# A nanobody against a bacterial DUF4398 domain

A phenylalanine stands out from the helical surface of our target, a bacterial DUF4398 domain-containing protein. Around it lie a proline, an alanine, a few leucines and a scattering of polar and charged side chains. Our binder is a nanobody of 115 residues.

Here is the target: MAMKKIILFLALFGFSLNTLADEVTHQLGNSGYAIREAMQAGAPRKSPASYFKALNLQNQAKKAFSNENLEMAIQVSKEAEAEAKLALKKSL

And here is the starting nanobody: QVQLQESGGGLVQAGGSLRLSCAVSGINIDNYAMYWYRQAPGKQRELVAIIASGIPPWYADSAKGRFTISRDNTKNTVYLQMDNLKPEDTAVYYCNAELRASEYWGQGTQVTVSS

Here is the predicted structure of the unmutated complex.
């Protein structure tokens, strides 16, 4: 009985981590794309403060991901995406 | 308690050089985007330079080729080397640190460039 509960707990925990890691990968793709769009619109020249904030946030999200801080990685990557979209808006 | 303390300003003749320092306590500058801004009398504050870990530095057009931003993580300090100074560079220079919702400012240091 204890062995089955331990195995079930580990399987559910492991499944949850894999799902969250997939979500992080997808979100980092979204923030990376938003940063590329801002760059192509001239954000490094037109809205440098917002653009560099987005770049720094993206780096911090990747660092969190490499350290297996998965919820932090998602949260900071969403912030990077939002800041990149702001940089894009300021550049149009 | 986060503190940013600028120093190294002063009076210099045109063509001269100054090195500004921003000594930081309470945060690790390696995690922050670090900025130099300046504000001349009667003008809006303007961005001068940016440094962040793993990203090439950025300079305003007015600063390119004359100013160099750098940092020393062991001293938790950011620098602005200003060469070939012009009267138009006269301003209060501010250090700024930003990460996520956190933003911190120094009190500023006066740079005055005489003809």
């Amino acid at each position: 009985m204890a062995m089955k509960k331990i195995i079930l707990f580990l399987a559910l925990f492991g499944f949850s981590l894999n799902t969250l890691a997939d979500e992080v990968t997808h979100q980092l793709g979204n923030s990376g794309y938003a940063i590329r769009e801002a760059m192509q619109a001239g954000a490094p020249r037109k809205s440098p403060a917002s653009y560099f904030k987005a770049l720094n946030l993206q780096n911090q999200a990747k660092k969190a991901f490499s350290n297996e801080n998965l919820e932090m990685a998602i949260q900071v990557s969403k912030e990077a995406e939002a800041e990149a979209k702001l940089a894009l808006k300021k550049s149009l | 308690q986060v503190q940013l303390q600028e120093s190294g300003g002063g009076l210099v003749q045109a063509g001269g050089s100054l090195r500004l320092s921003c000594a930081v306590s309470g945060i690790n500058i390696d995690n922050y985007a670090m900025y130099w801004y300046r504000q001349a009398p009667g003008k809006q504050r303007e961005l001068v330079a940016i440094i962040a870990s793993g990203i090439p530095p950025w300079y305003a057009d007015s600063a390119k080729g004359r100013f160099t931003i750098s940092r020393d993580n062991t001293k938790n300090t950011v620098y602005l080397q200003m060469d070939n100074l012009k009267p138009e560079d006269t301003a209060v220079y501010y250090c700024n640190a930003e990460l996520r919702a956190s933003e911190y400012w120094g009190q500023g240091t006066q740079v005055t460039v005489s003809s």

Every structure and every effect we discuss comes from calculation, and none from an experiment. Residues are numbered sequentially along each chain, without an antibody numbering scheme.

That phenylalanine is the target's F52. At the outset, the binder's CDR2 covers it and the nearby P48, CDR1 meets the target's A49 and N56, and CDR3 reaches its K53, L57, V76 and E79. We compare each mutant with the parent sequence, meaning the best design up to that point.

## I50M/A52K

We begin in CDR2 with I50M/A52K, and the result is a large predicted loss. The mutant has no reliable placement on the target. In the parent sequence, the binder's I50 rests against the target's P48 and F52, while the binder's A52 grazes the target's N56. Methionine is longer and more flexible than isoleucine, and lysine brings bulk and charge where there was only a methyl group. Either could upset a close fit.

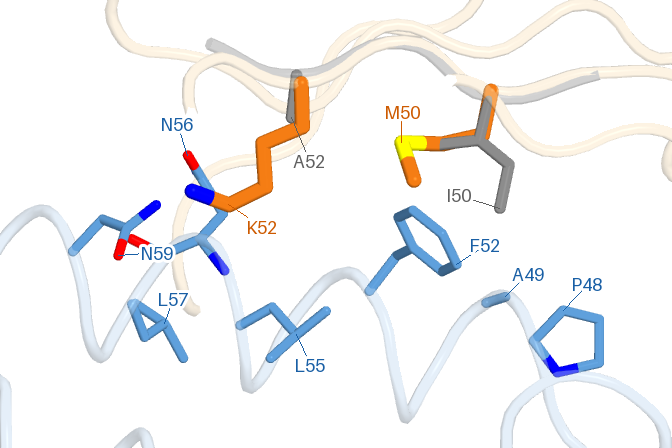
I50M/A52K laid onto the earlier pose near the target's P48, F52 and N56, with old side chains gray, new ones orange and target residues blue. Throughout, dashed lines are the polar contacts of just the one model drawn; the text goes by what most predictions agree on, which may be fewer bonds.

## P56L/W58M

P56L/W58M, also in CDR2, comes out far behind in the prediction, with no convincing complex. The binder's W58 normally lies against the target's P48 and F52 and hydrogen-bonds to the backbone of its P44. Methionine offers neither the flat ring nor the hydrogen-bond donor. The binder's P56 only brushes the target's F52, but removing a proline may also loosen the loop.

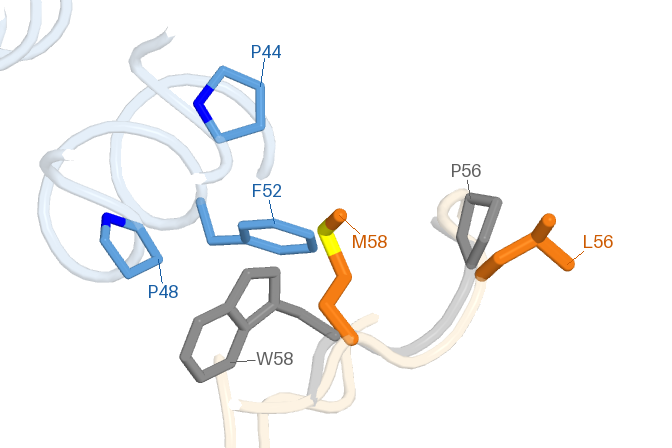
P56L/W58M laid onto the earlier pose beside the target's P44, P48 and F52.

## Y35L/W58V

With Y35L/W58V, predicted binding is sharply reduced. The binder gives up two aromatic rings at once: Y35 in CDR1, which sits against the target's A49, and W58, which covers its P48 and F52. No dependable pose remains. The smaller aliphatic side chains probably leave too much of this surface uncovered, though we cannot divide the loss between them.

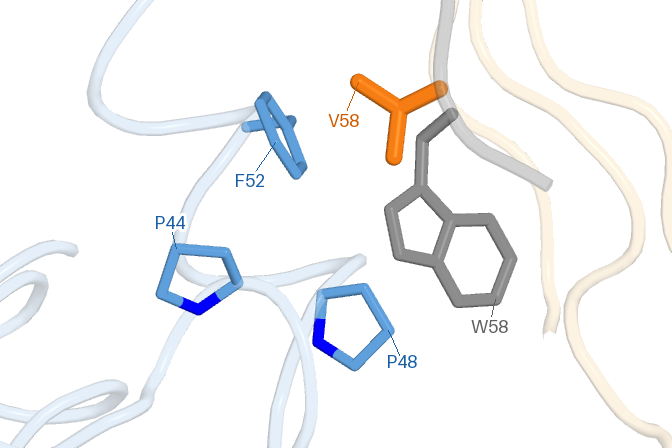
The W58V replacement near the target's P44, P48 and F52.

## I50L/S53I

The CDR2 pair I50L/S53I gives a large predicted loss, and its position on the target is uncertain. Leucine has the same atoms as the binder's I50 but branches farther out, which may change its fit against the target's P48 and F52. The binder's S53 just reaches the target's N59, so isoleucine there would put a bulky hydrocarbon beside a polar amide.

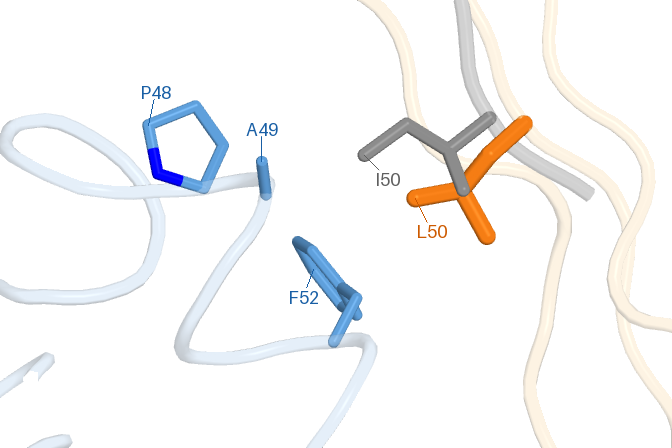
The I50L replacement near the target's P48, A49 and F52.

## S53G/R100K

S53G/R100K falls far behind in the prediction and finds no trustworthy pose. The binder's R100, in CDR3, has several jobs in the parent sequence. Its backbone hydrogen-bonds to the target's K53, its side chain lies along L57, V76 and E79, and its tip forms a salt bridge with E79. Lysine keeps the charge but changes the shape, while glycine at binder position 53 makes CDR2 more flexible. Keeping the positive charge is evidently not enough to preserve this pairing.

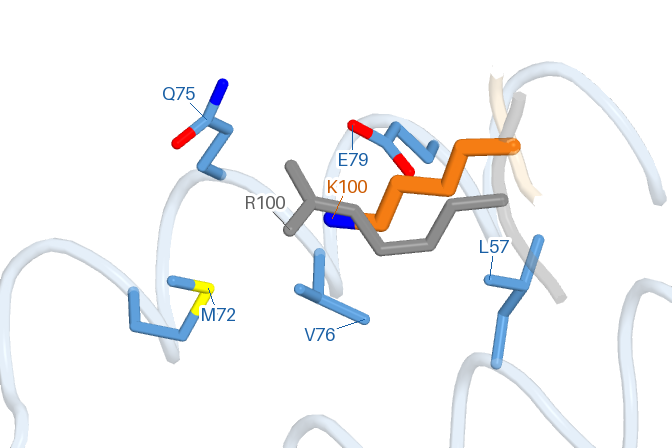
R100K laid onto the earlier pose near the target's L57, V76 and E79.

## W58Y

Now take W58Y alone: predicted binding is reduced. The binder's new tyrosine still covers the target's P48 and F52, but the hydrogen bond to the P44 backbone is gone. In this parent sequence, the smaller ring apparently does not make up for what the tryptophan provides.

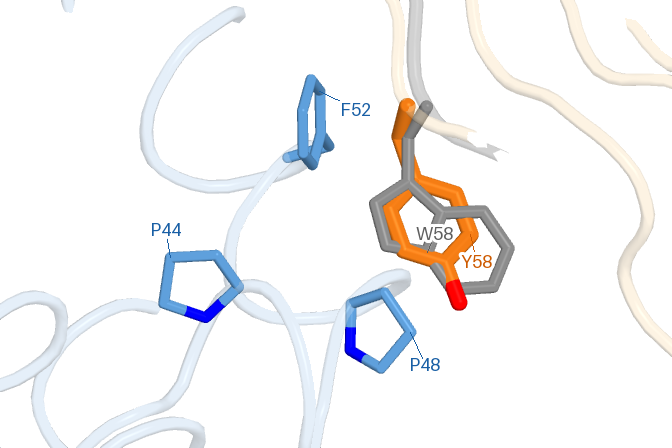
W58Y beside the target's P44, P48 and F52.

## D30N

D30N, in CDR1, comes out behind in the prediction. Both aspartate and asparagine make only glancing contact with the target's Q60. The replacement removes a negative charge from the binder with little change in shape, and the contacts do not explain the loss.

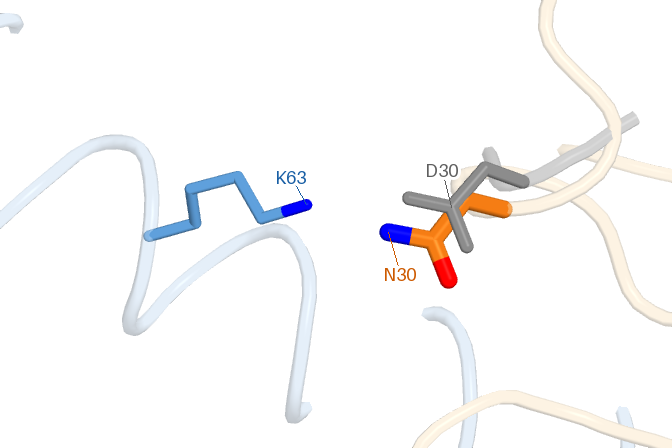
D30N with the target's K63.

## A33T

For A33T, also in CDR1, we get a predicted loss. The binder's alanine sits against the target's N56, and threonine turns that contact into a hydrogen bond. Elsewhere, however, the binder's R100 loses touch with the target's V76. The larger side chain may nudge the binder out of its fit, so a new hydrogen bond has to be weighed against the rest of the interface.

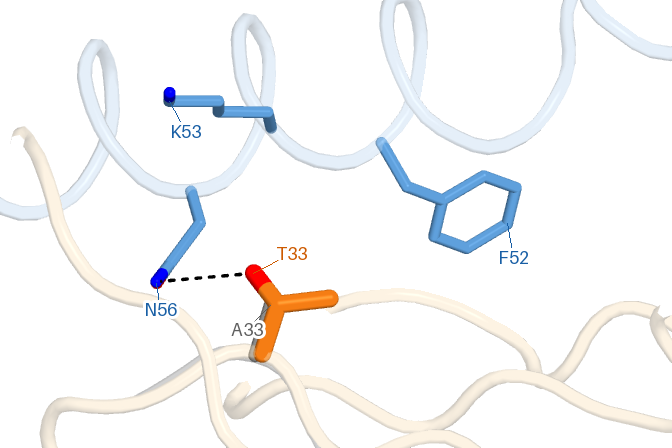
A33T near the target's F52, K53 and N56.

## N31V/Y35N

Predicted binding is reduced by the CDR1 pair N31V/Y35N. The binder's N31 has a backbone hydrogen bond to the target's N56, whereas valine only skims N56 and Q60. Asparagine at binder position 35 loses the tyrosine's contact with the target's A49 and finds no lasting substitute. The binder's I50 also leaves the target's P48, suggesting that the disturbance spreads beyond CDR1.

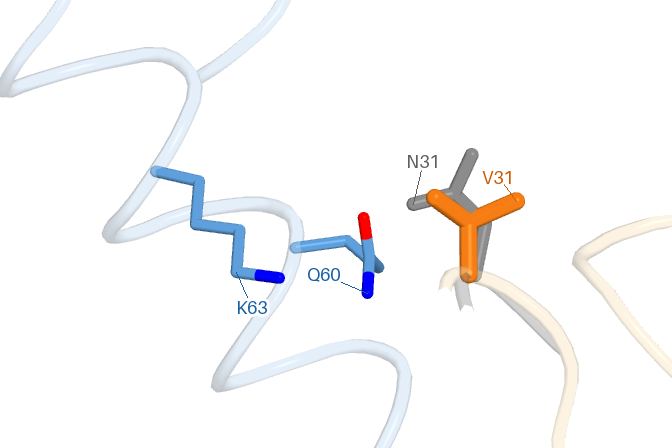
The N31V replacement near the target's Q60 and K63.

## R100I

R100I on its own produces a large predicted loss. The mutant cannot be placed with confidence, so we have only the old contacts to reason from. Isoleucine cannot form the salt bridge to the target's E79. It is hydrophobic, like the target's L57 and V76, but it branches right beside the backbone, which may suit this position in CDR3 poorly.

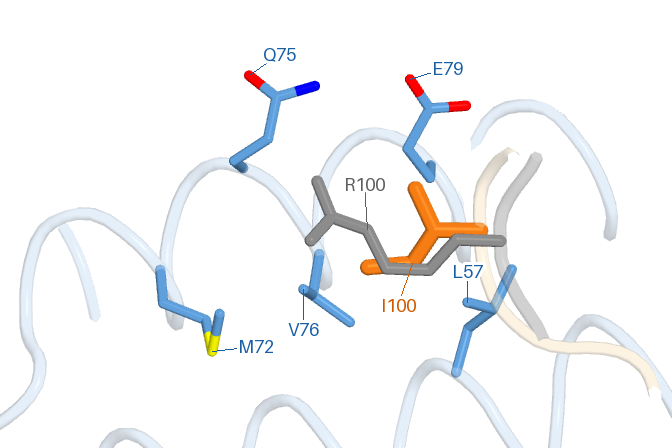
R100I near the target's L57, V76 and E79.

## R100P

R100P likewise comes out far behind in the prediction, without a credible pose. Proline has little reach toward the target's L57 and V76. It also restricts the binder's backbone and removes its amide hydrogen, at a position whose backbone bonds to the target's K53. Both reach and loop shape are plausible causes.

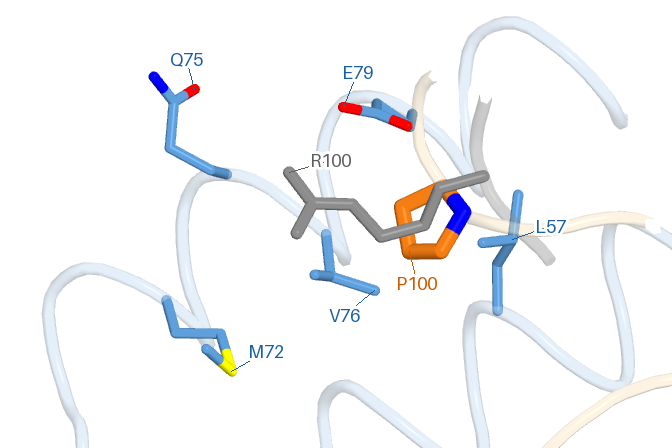
R100P near the target's L57, V76 and E79.

## R100E

With R100E, predicted binding is greatly reduced, and again no pose is well supported. A glutamate on the binder would face the target's E79, turning attraction into repulsion. It would also bring a carboxylate close to the target's hydrophobic L57 and V76, probably an uncomfortable setting for it.

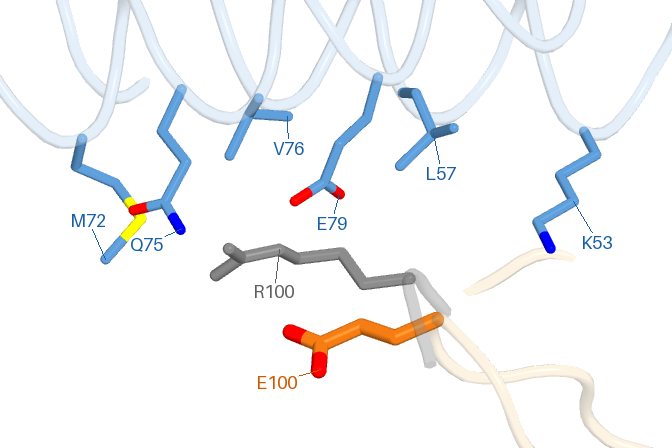
R100E laid onto the earlier pose near the target's K53, L57, V76 and E79.

## Y32R/I50V

Y32R/I50V brings a large predicted loss and leaves the binding mode unresolved. Arginine adds charge to CDR1, where the binder's Y32 lightly touches the target's N56. Valine shortens the side chain that meets the target's P48 and F52. Methionine, leucine and valine at binder position 50 have now all fared badly. That suggests a close fit for isoleucine, although each came with another replacement.

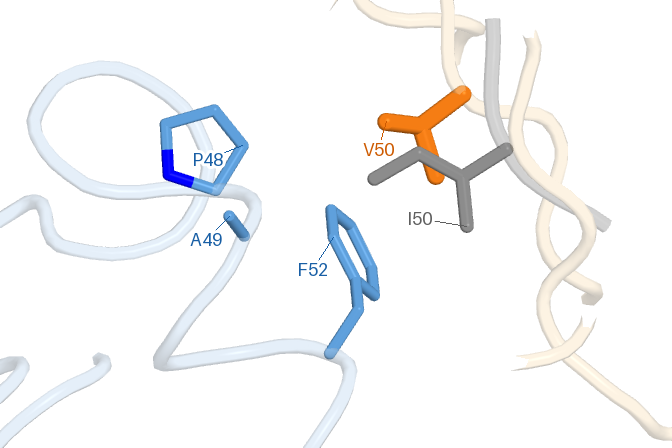
The I50V replacement near the target's P48, A49 and F52.

## I55V/R100L

I55V/R100L gives a predicted gain and becomes the parent sequence. In CDR2, valine keeps the isoleucine's contacts with the target's F52 and L55. In CDR3, leucine keeps the backbone hydrogen bond to the target's K53 and still lies against L57, V76 and E79, although the salt bridge disappears.

So this design can do without a positive charge at binder position 100. Why might leucine be accepted when isoleucine is not? It branches one carbon farther from the backbone, and may fill the space beside the target's L57 and V76 without crowding the loop. That is an inference, and since I55V arrives with it, neither replacement can claim the gain alone.

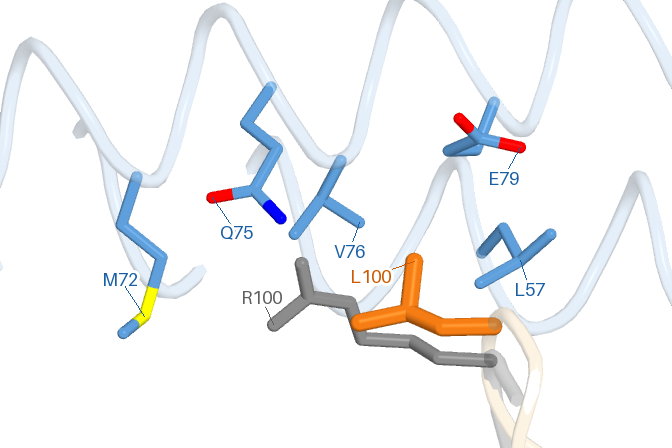
The R100L replacement near the target's L57, V76 and E79.

## W58Y

We return to W58Y, now on top of I55V/R100L, and it comes out ahead in the prediction. We carry it forward. The local change is the same as before: the binder's tyrosine covers the target's P48 and F52 and gives up the hydrogen bond to P44. These contacts cannot explain the reversal. Perhaps the earlier replacements alter how the binder sits, so that a smaller ring fits better. The same replacement can have opposite effects in different parent sequences.

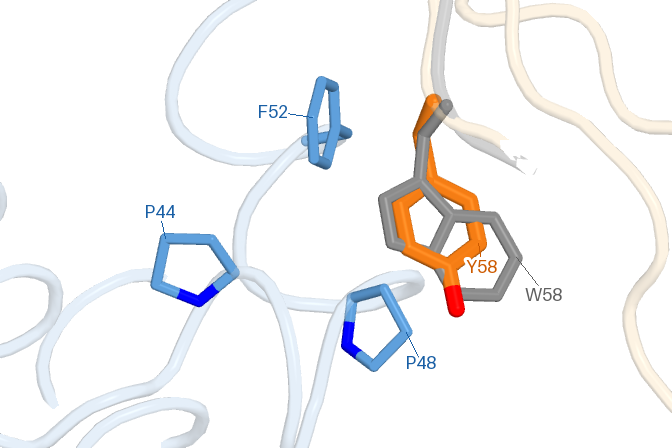
W58Y with the target's P44, P48 and F52.

## Y32Q/S53D

Y32Q/S53D yields a large predicted loss. In CDR1, glutamine trades the tyrosine's light touch on the target's N56 for a hydrogen bond to its Q60. In CDR2, the binder's S53 has by now acquired a backbone hydrogen bond to the target's N59, and aspartate loses it without making another stable contact.

The effects spread. The binder's A33 and E98 gain backbone hydrogen bonds to the target's N56, and its A52 meets the target's F52. But the binder's N31 loses its bond to N56, and its Y35 loses both its packing and its hydrogen bond with the target's A49. The new contacts apparently fail to compensate.

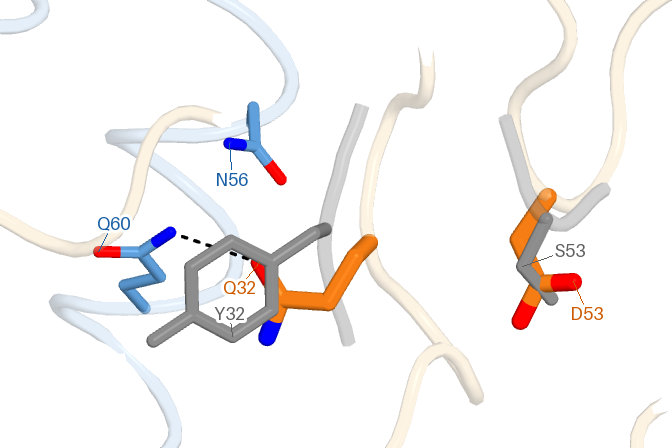
Y32Q/S53D, with the old binder laid onto the new pose, near the target's N56 and Q60.

## Y58F/A101P

With Y58F/A101P, predicted binding is improved, and we keep both replacements. Phenylalanine at binder position 58 stays against the target's P48 but leaves its F52. Position 101, in CDR3, has no persistent target contact as either alanine or proline, so the proline may act by shaping the loop.

The whole pose shifts. The binder's N31 moves its backbone hydrogen bond from the target's N56 to N59, and the binder's Y32 settles against both. Meanwhile the binder's A33 stops packing against N56, and its framework residue L47 leaves the target's P48. The gain may come from this new seating, and we cannot assign it to either replacement.

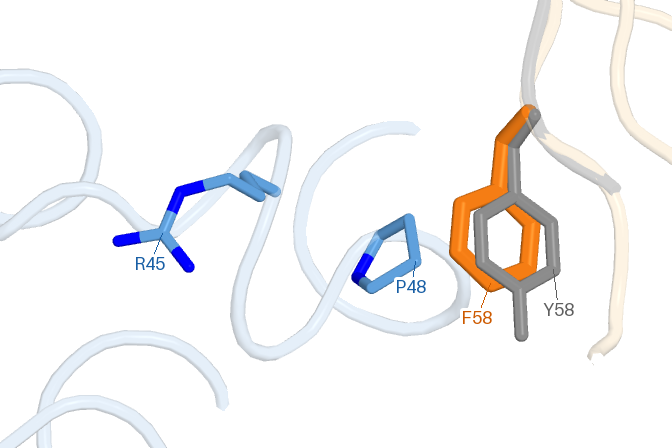
The Y58F replacement, with the old binder laid onto the new pose, near the target's R45 and P48.

## What this target wants from a binder

The best design carries I55V/W58F/R100L/A101P relative to the start. It comes out far ahead of the starting nanobody in the prediction, and its modelled interface is a confident one.

Its sequence is: QVQLQESGGGLVQAGGSLRLSCAVSGINIDNYAMYWYRQAPGKQRELVAIIASGVPPFYADSAKGRFTISRDNTKNTVYLQMDNLKPEDTAVYYCNAELLPSEYWGQGTQVTVSS

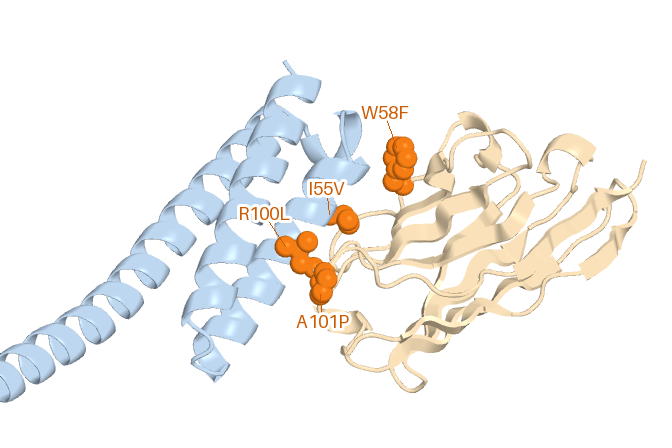
The final complex, with the target pale blue, the binder pale orange and side chains that differ from the start shown as orange spheres.

The predictions favor a hydrophobic enclosure for the target's F52, supplied here by the binder's A33, Y35, I50, A52 and V55. The neighboring P48 is covered by the binder's I50 and F58. They favor keeping isoleucine at binder position 50 and tyrosine at 35, though the evidence comes from paired replacements. At position 58 they favor an aromatic ring, with the best choice depending on the rest of the sequence.

The target's polar N56, N59 and Q60 are met by backbone hydrogen bonds from the binder's N31, A33, A97 and L100, with its Y32 and L99 lying alongside. The binder's E98 supplies an acidic partner for the target's K53, a salt bridge present at both start and finish but never tested by replacement. Against the target's L57, V76 and E79, the best design places leucine at binder position 100, so hydrophobic fit appears able to stand in for the salt bridge there.

The predictions argue against isoleucine, proline or glutamate at binder position 100, and against the mutants that strip the ring from position 58. They also favor keeping the binder's D30 and its small A33. Finally, they give little reward for a new hydrogen bond when established packing is lost along with it.